The target is the bacterial small ribosomal subunit protein uS8: MMTDPISDMLTRIRNGNLVYKEYVDVPYSKMKEEILKVLKEEKYIKDYECVTEDKRKLLRVYLLYLPGKRRVINEIKRISTPGRRIYVDKKNIPVVKEGYGIAVLTTSKGIMSNKKAKEIGIGGEVLFYIW

The starting design is a 67-residue minibinder: SQEEVIEELLFRLHKIGNIITYLINKFKDIKEKTGKMSEEDIEKALRATRFIESAIKQIIEVLEENQ

Modelled complex:
Amino acid sequence: MMTDPISDMLTRIRNGNLVYKEYVDVPYSKMKEEILKVLKEEKYIKDYECVTEDKRKLLRVYLLYLPGKRRVINEIKRISTPGRRIYVDKKNIPVVKEGYGIAVLTTSKGIMSNKKAKEIGIGGEVLFYIW
Amino acid sequence: SQEEVIEELLFRLHKIGNIITYLINKFKDIKEKTGKMSEEDIEKALRATRFIESAIKQIIEVLEENQ
Repeated sequence: MMTDPISDMLTRIRNGNLVYKEYVDVPYSKMKEEILKVLKEEKYIKDYECVTEDKRKLLRVYLLYLPGKRRVINEIKRISTPGRRIYVDKKNIPVVKEGYGIAVLTTSKGIMSNKKAKEIGIGGEVLFYIW
Repeated sequence: SQEEVIEELLFRLHKIGNIITYLINKFKDIKEKTGKMSEEDIEKALRATRFIESAIKQIIEVLEENQ
């Protein structure tokens, strides 16, 4: 039984990034797909796609690097977990590394970055930071 | 390749944009609440500005290498 599927995805991305993999695969879920959409929009990953292998749906996450084997992802920090949920209201939306990084939130209007959440004026559950 | 160069420039500009948004929101908050910058406010604004400076320097280097 997977106790934190989001942490599983983030760990696979972190490990793939450390060894310069072209892509990593994670078990499909709609929540993971929505998270990956935000990461692509914020330029932390190159792309993602849904693939089917042996009747299992997977999300293939294409990792992004800058020329000279430079990583775009420096750190990923899991904030809210199944054992300890972390929520913020619209007045306490986190700032990550003075704007260099982002937070990814689950809100009533979907999964989005801290920048988008502040623009809309809504709070939510803080899933993780990335920079 | 030229495509890789453009992608690096876009990446660095995206980072600058996010940091500018942070700075704008920070100064708006300071103006609305106290109207006065604390020592911590100044330190964070300087750190953000140095991130922008670094990104601009990288952009200049990339453009100069492609003249």

The site mixes charged and hydrophobic surface. Binder helix 1 runs from target Leu66, Arg70 and Val72, past Glu42 and Tyr44, to Lys115 and Lys118. Both binder helices meet the target loop carrying Glu98 and Tyr100.

All structures and outcomes here come from computation, not measurement. Each variant is built on the best design so far, the incumbent, and judged against it.

## Variant 1

Modeling suggests that, with phenylalanine in place of Arg12 and proline in place of Phe51, the binder loses much of its affinity. No reliable pose emerges. Removing Arg12 should ease repulsion from target Arg70, but proline sacrifices the ring lying against target Tyr100 and may distort helix 2.

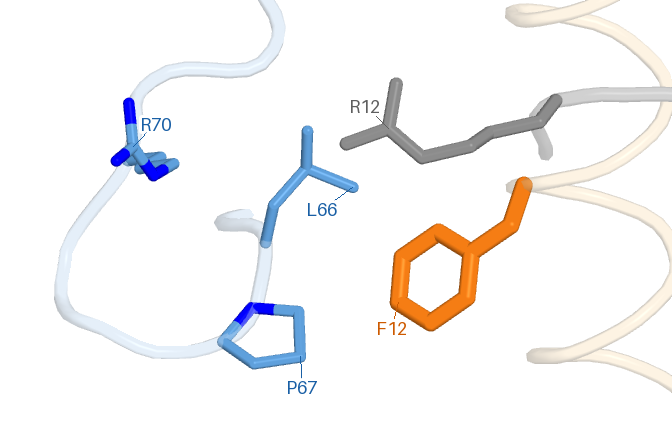
Phenylalanine (orange) in place of Arg12 (gray), with target Leu66, Pro67 and Arg70 (blue). Only one of the repeated predictions is pictured each time, with dashes for its possible hydrogen bonds; the text goes by what most predictions agree on, which may be fewer bonds.

## Variant 2

The binder bearing valine in place of Phe11, lysines in place of His14 and Ile19, and alanine in place of Lys44 is predicted to outperform the starting design, and becomes the incumbent. Lys14 turns a hydrogen bond with target Glu42 into a salt bridge, and Lys19 adds a hydrogen bond to the target's Glu98 backbone. These gains, with new salt bridges to target Lys43 and Lys118, may outweigh reduced packing at binder positions 11 and 44.

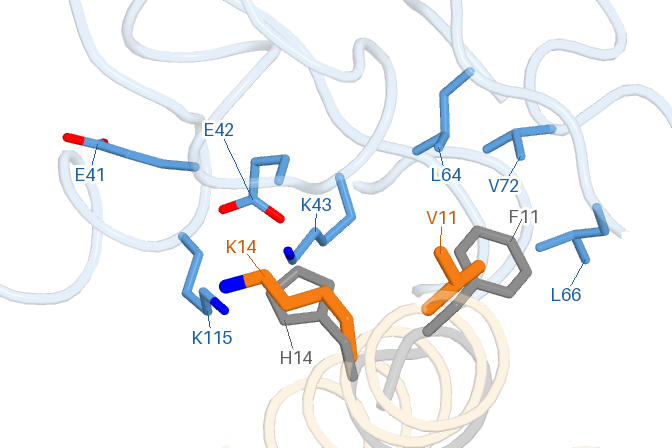
Lysine in place of His14 and valine in place of Phe11, with target Glu42, Lys43 and Leu66.

## Variant 3

Putting arginine in place of Lys14 and leucine in place of Lys19 leaves the predicted hold much looser. The binder cannot be placed with confidence. The lysines' bonds to target Glu42 and Glu98 may matter, but the two effects are inseparable here.

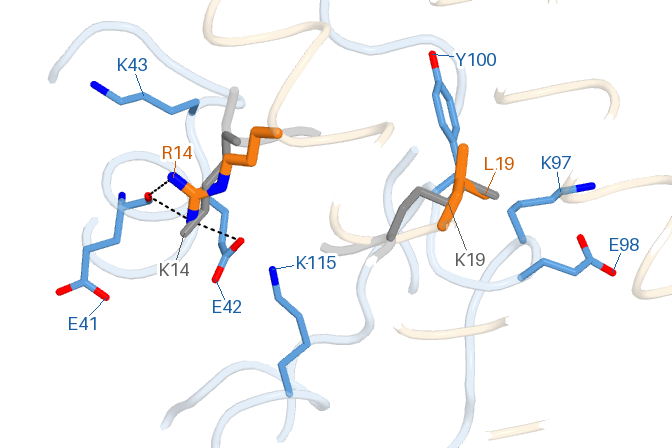
Arginine in place of Lys14 and leucine in place of Lys19, with target Glu42, Glu98 and Tyr100.

## Variant 4

If you put arginine in place of Leu10, glycine in place of Ala44, and methionines in place of Arg47 and Phe51, predicted binding drops sharply. The pose is uncertain. Methionine cannot reproduce Arg47's salt bridge to target Glu98, and glycine may destabilize helix 2.

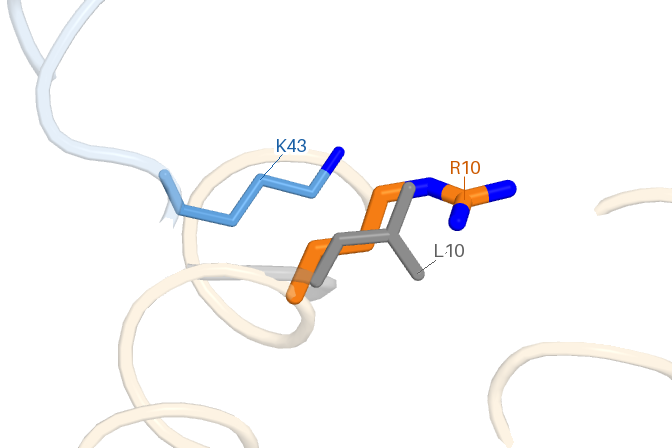
Arginine in place of Leu10, with target Lys43.

## Variant 5

Introducing leucine in place of Lys19, tryptophan in place of Thr21, alanine in place of Tyr22 and arginine in place of Ala44 seems to do little in the model, so the incumbent stays. Trp21 reaches target Lys118 and Arg44 pairs with target Glu98. These may offset the loss of Tyr22's packing and several polar contacts, including Lys19's hydrogen bond.

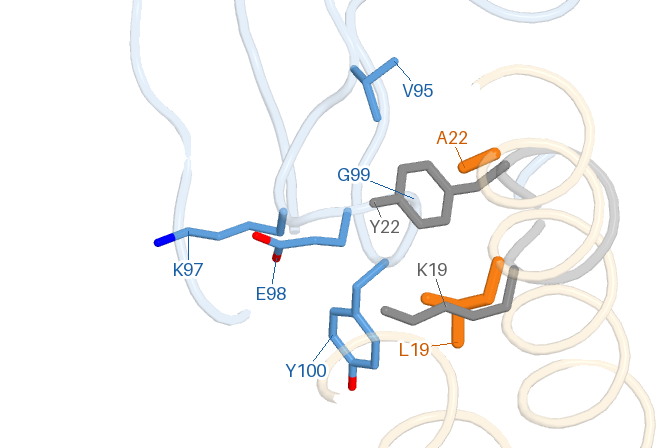
Leucine in place of Lys19 and alanine in place of Tyr22, with target Val95, Glu98 and Tyr100.

## Variant 6

With valine in place of Glu8 and histidine in place of Arg47, modeling suggests a large loss of affinity. The binder shifts, with Val8 against target Leu64 and Leu66. Histidine, shorter than arginine and mostly neutral, loses the salt bridge to target Glu98, which may have anchored helix 2.

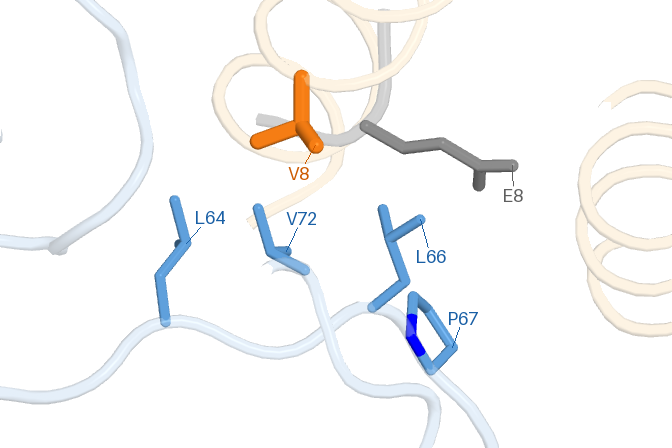
Valine in place of Glu8, with target Leu64, Leu66 and Pro67.

## Variant 7

The binder bearing histidine in place of Asn18 and isoleucine in place of Phe51 is predicted to fall far short of the incumbent. No dependable pose results. Asn18 hydrogen-bonds to both target Glu42 and Lys115, an arrangement a bulkier ring may not fit, while isoleucine removes an aromatic partner for target Tyr100.

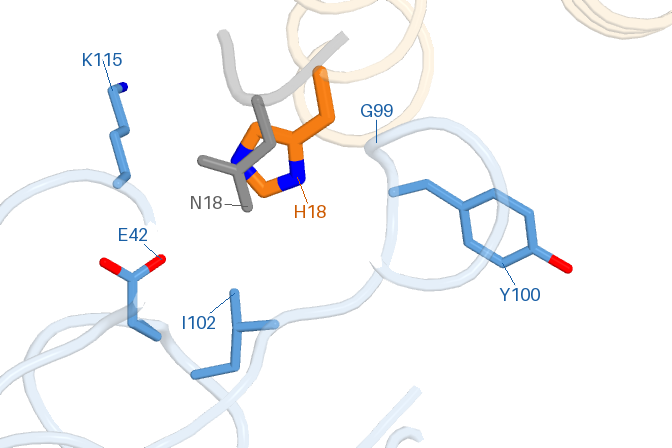
Histidine in place of Asn18, with target Glu42, Ile102 and Lys115.

## Variant 8

Having methionine in place of Lys14 and tyrosine in place of Phe51 leaves the computed hold far weaker. The geometry is unresolved, but methionine lacks the charge to pair with target Glu42, and tyrosine's hydroxyl may be awkward beside target Tyr100.

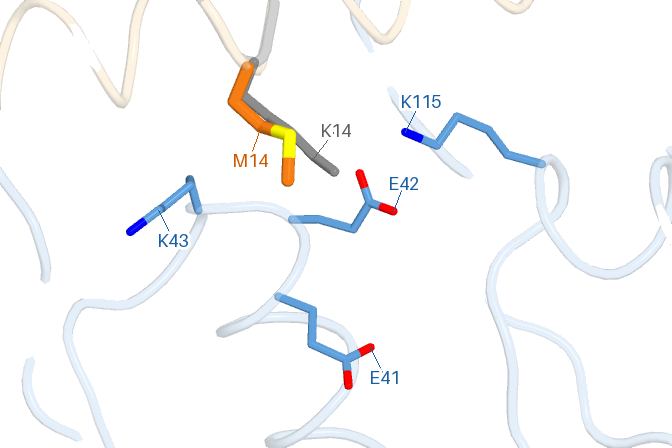
Methionine in place of Lys14, with target Glu42 and Lys43.

## Variant 9

If you put aspartate in place of Glu7 and lysine in place of Glu61, predicted binding goes up, and both mutations are kept. The shorter Asp7 still rests against target Leu64 but loses the salt bridge to target Lys43. Position 61 has no lasting target contact before or after, so the contacts do not explain the gain.

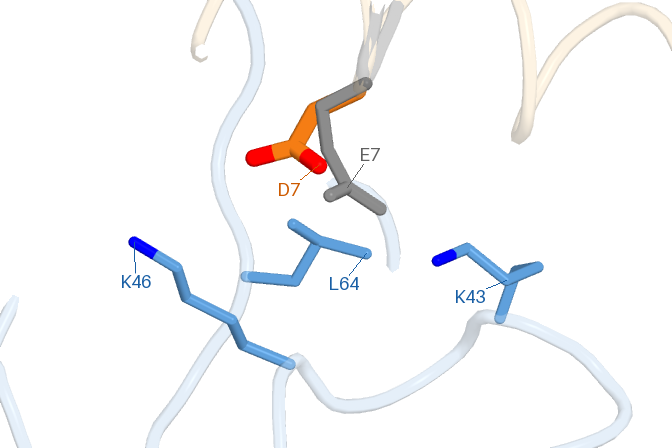
Aspartate in place of Glu7, with target Lys43, Lys46 and Leu64.

## Variant 10

Introducing leucine in place of Lys14 and glutamate in place of Lys15 seems to hurt predicted binding badly. The model finds no convincing pose. Leucine cannot form a salt bridge with target Glu42, and glutamate cannot stand in for Lys15 as a hydrogen-bond donor to target Tyr44 and the Tyr100 backbone.

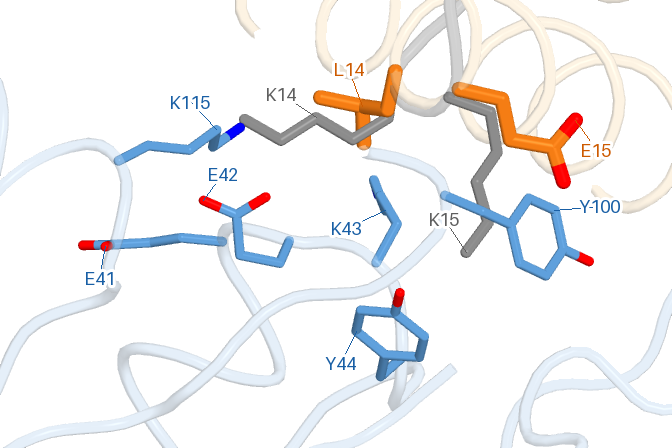
Leucine in place of Lys14 and glutamate in place of Lys15, with target Glu42, Tyr44 and Tyr100.

## Variant 11

Modeling suggests that, with serine in place of Glu4 and leucine in place of Glu8, the binder roughly retains its affinity; the incumbent stays. Either residue at position 4 only grazes target Pro67. Leu8 gives up a salt bridge to target Arg70 and contact with Pro67 for packing against target Leu66, apparently an even trade.

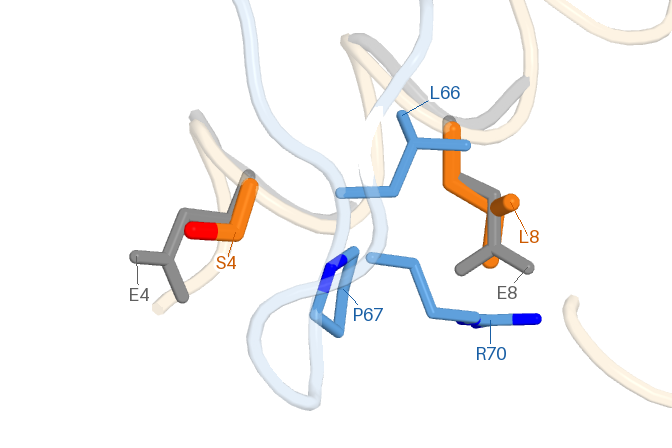
Leucine in place of Glu8 and serine in place of Glu4, with target Leu66, Pro67 and Arg70.

## Variant 12

The binder bearing glutamate in place of Asp7, aspartates in place of Glu8 and Asn18, and alanine in place of Thr21 is predicted to underperform the incumbent. Glu7 regains its salt bridge and Asp8 preserves the old contacts. Asp18 pairs with target Lys115 but faces the like charge of target Glu42, while Ala21 loses touch with Lys115. Either drawback may contribute.

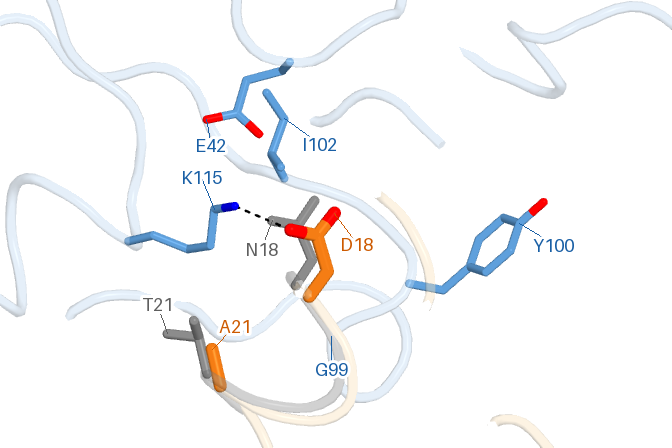
Aspartate in place of Asn18 and alanine in place of Thr21, with target Glu42 and Lys115.

## Variant 13

Putting glutamate in place of Ala55 and lysine in place of Ile60 leaves the predicted hold tighter, giving a new incumbent. Neither helix 2 position engages the target steadily, before or after. Binder Glu4 settles against target Pro67, but the benefit is probably indirect.

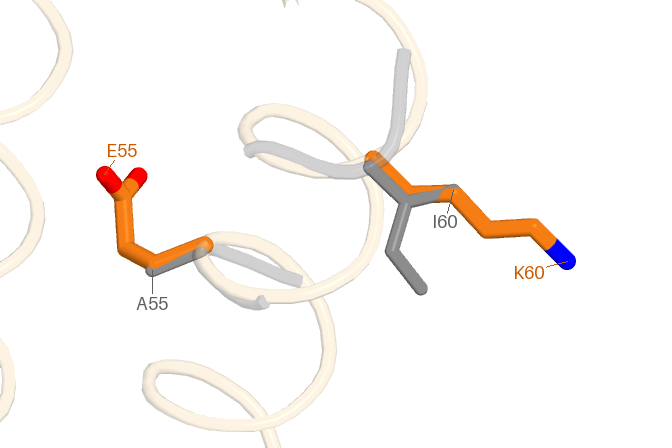
Glutamate in place of Ala55 and lysine in place of Ile60, with no target residue near enough to draw.

## Variant 14

If you put isoleucine in place of Glu4 and methionine in place of Lys15, predicted binding goes down. Ile4 keeps the contact with target Pro67. Met15 still lies against target Tyr100 but loses both of lysine's hydrogen bonds, and binder Asn18 lets go of target Glu42. Packing alone seems insufficient at position 15.

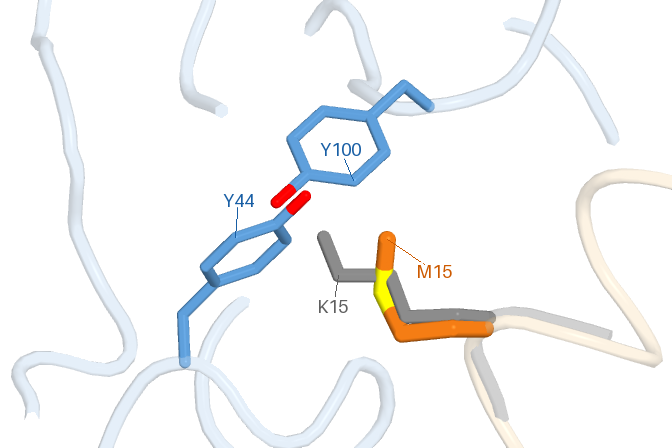
Methionine in place of Lys15, with target Tyr44 and Tyr100.

## Variant 15

Introducing valine in place of Lys14, arginine in place of Lys15, leucine in place of Lys19 and isoleucine in place of Thr49 seems to hurt greatly in the model. Val14 and Leu19 keep packing but lose their polar bonds, and Ile49 stays off the interface. Arg15 bonds to the target's Glu42 backbone instead of Tyr44 and Tyr100. The disrupted polar network is the likely cost.

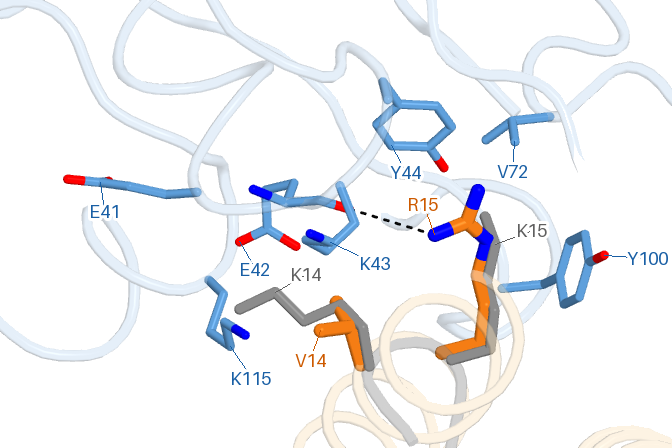
Arginine in place of Lys15 and valine in place of Lys14, with target Glu42, Tyr44 and Tyr100.

## Variant 16

Modeling suggests that, with glutamine in place of Leu10 and leucine in place of Glu53, the binder gains affinity, and both are carried forward. Gln10 lies against target Lys43 as leucine did, and position 53 remains outside the interface. The gain may come from elsewhere: binder Asp7 now pairs with target Lys46 and binder Glu8 meets target Leu66, although Glu4 leaves target Pro67.

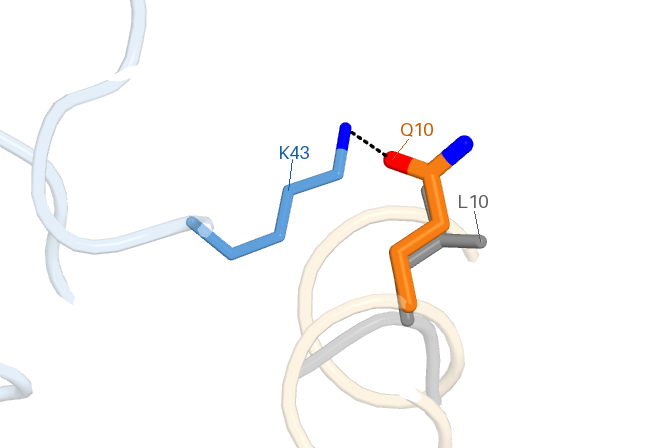
Glutamine in place of Leu10, with target Lys43.

## Variant 17

The binder bearing glutamate in place of Asp7, tyrosines in place of Lys14 and Phe51, and lysine in place of Arg47 is predicted to trail the incumbent by far. Lys47 and Tyr51 preserve the old contacts, and Tyr14 adds hydrogen bonds to target Glu42 and Lys115. Binder positions 3 and 7 lose their salt bridges to target Lys46, which may account for part of the drop.

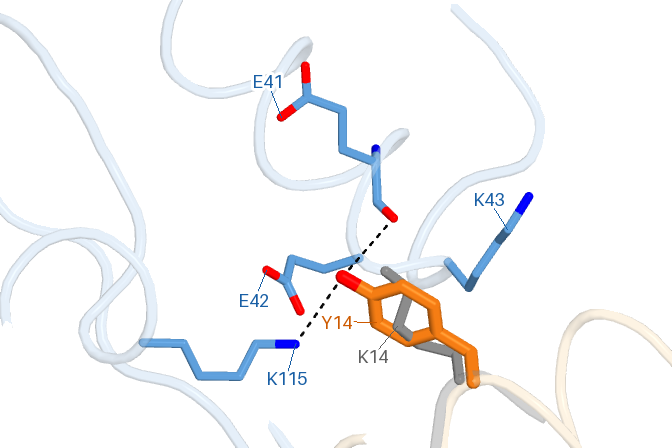
Tyrosine in place of Lys14, with target Glu41, Glu42 and Lys115.

## Variant 18

Having lysines in place of Glu3 and Asp29, leucine in place of Val11 and arginine in place of Asn18 leaves the computed hold much looser. Leu11 adds packing, and Arg18 trades target Lys115 for extensive contact with target Glu42, Tyr44, Tyr100 and Ile102. However, the charge reversals break salt bridges to target Lys46 and Lys118, perhaps releasing both ends of helix 1.

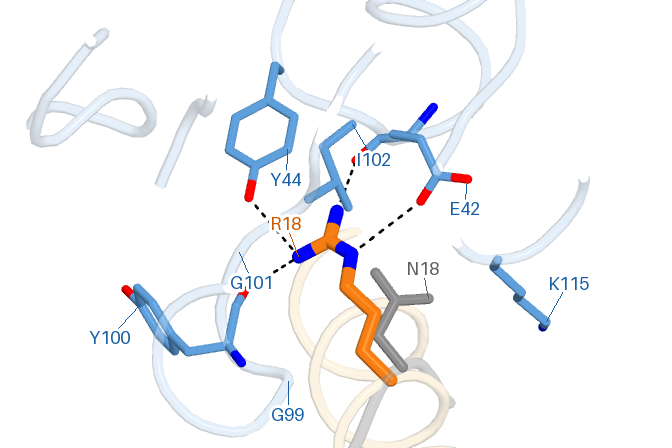
Arginine in place of Asn18, with target Glu42, Tyr44, Tyr100 and Ile102.

## Variant 19

If you put methionine in place of Arg12 and leucine in place of Asn18, predicted binding falls steeply. Met12 removes a like charge near target Arg70. Leu18 touches target Ile102 but cannot hydrogen-bond to target Glu42 or Lys115, a plausible source of the loss.

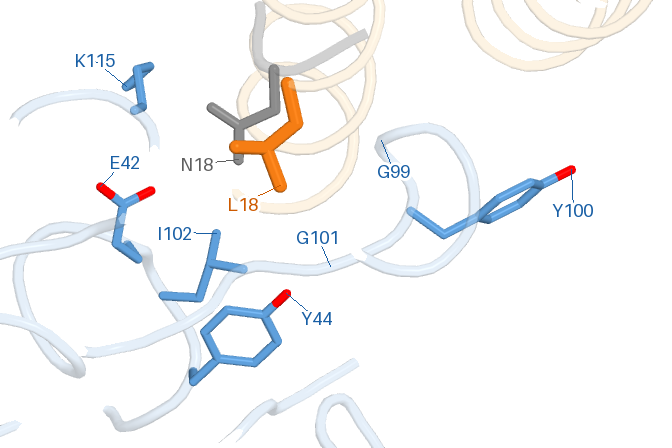
Leucine in place of Asn18, with target Glu42, Ile102 and Lys115.

## What the target wants

The best design, predicted to bind far better than the start, is variant 16: SQEEVIDELQVRLKKIGNKITYLINKFKDIKEKTGKMSEEDIEAALRATRFILSEIKQIKKVLEENQ

It carries the mutations of variants 2, 9, 13 and 16.

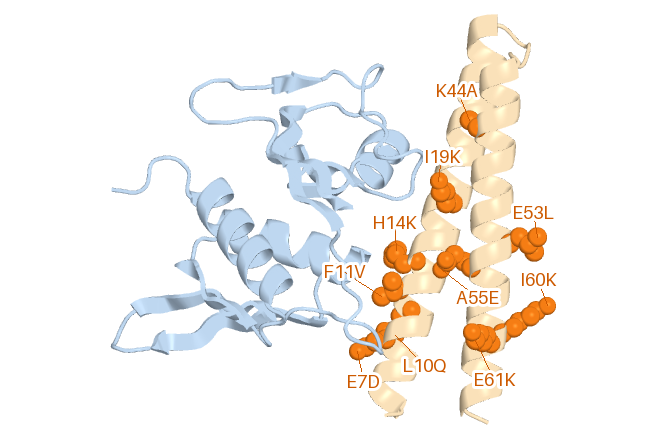
The final complex, with the target pale blue, the binder pale orange and side chains that differ from the start as orange spheres.

No mutation is tested alone, so preferences at single positions are inferences. The predictions favor a polar center on binder helix 1: Lys14 beside target Glu41 and Glu42, Lys15 donating hydrogen bonds to target Tyr44 and the Tyr100 backbone, and a small, neutral Asn18 bridging target Glu42 and Lys115. On helix 2 they favor Arg47 paired with target Glu98 and Phe51 against target Tyr100. Every variant replacing any of these five fares worse, even when the replacement is conservative.

Around that center, the predictions favor acidic binder residues at 3 and 7 for target Lys46, and at 29 for target Lys118, with hydrophobic Val11 against target Leu66 and Val72. Binder positions 4, 8, 19, 21, 22 and 44 accept some compensating trades, and positions off the interface are worth exploring. The predictions argue against reversing the end charges, putting proline or glycine into helix 2, and exchanging the central polar side chains for hydrophobic ones.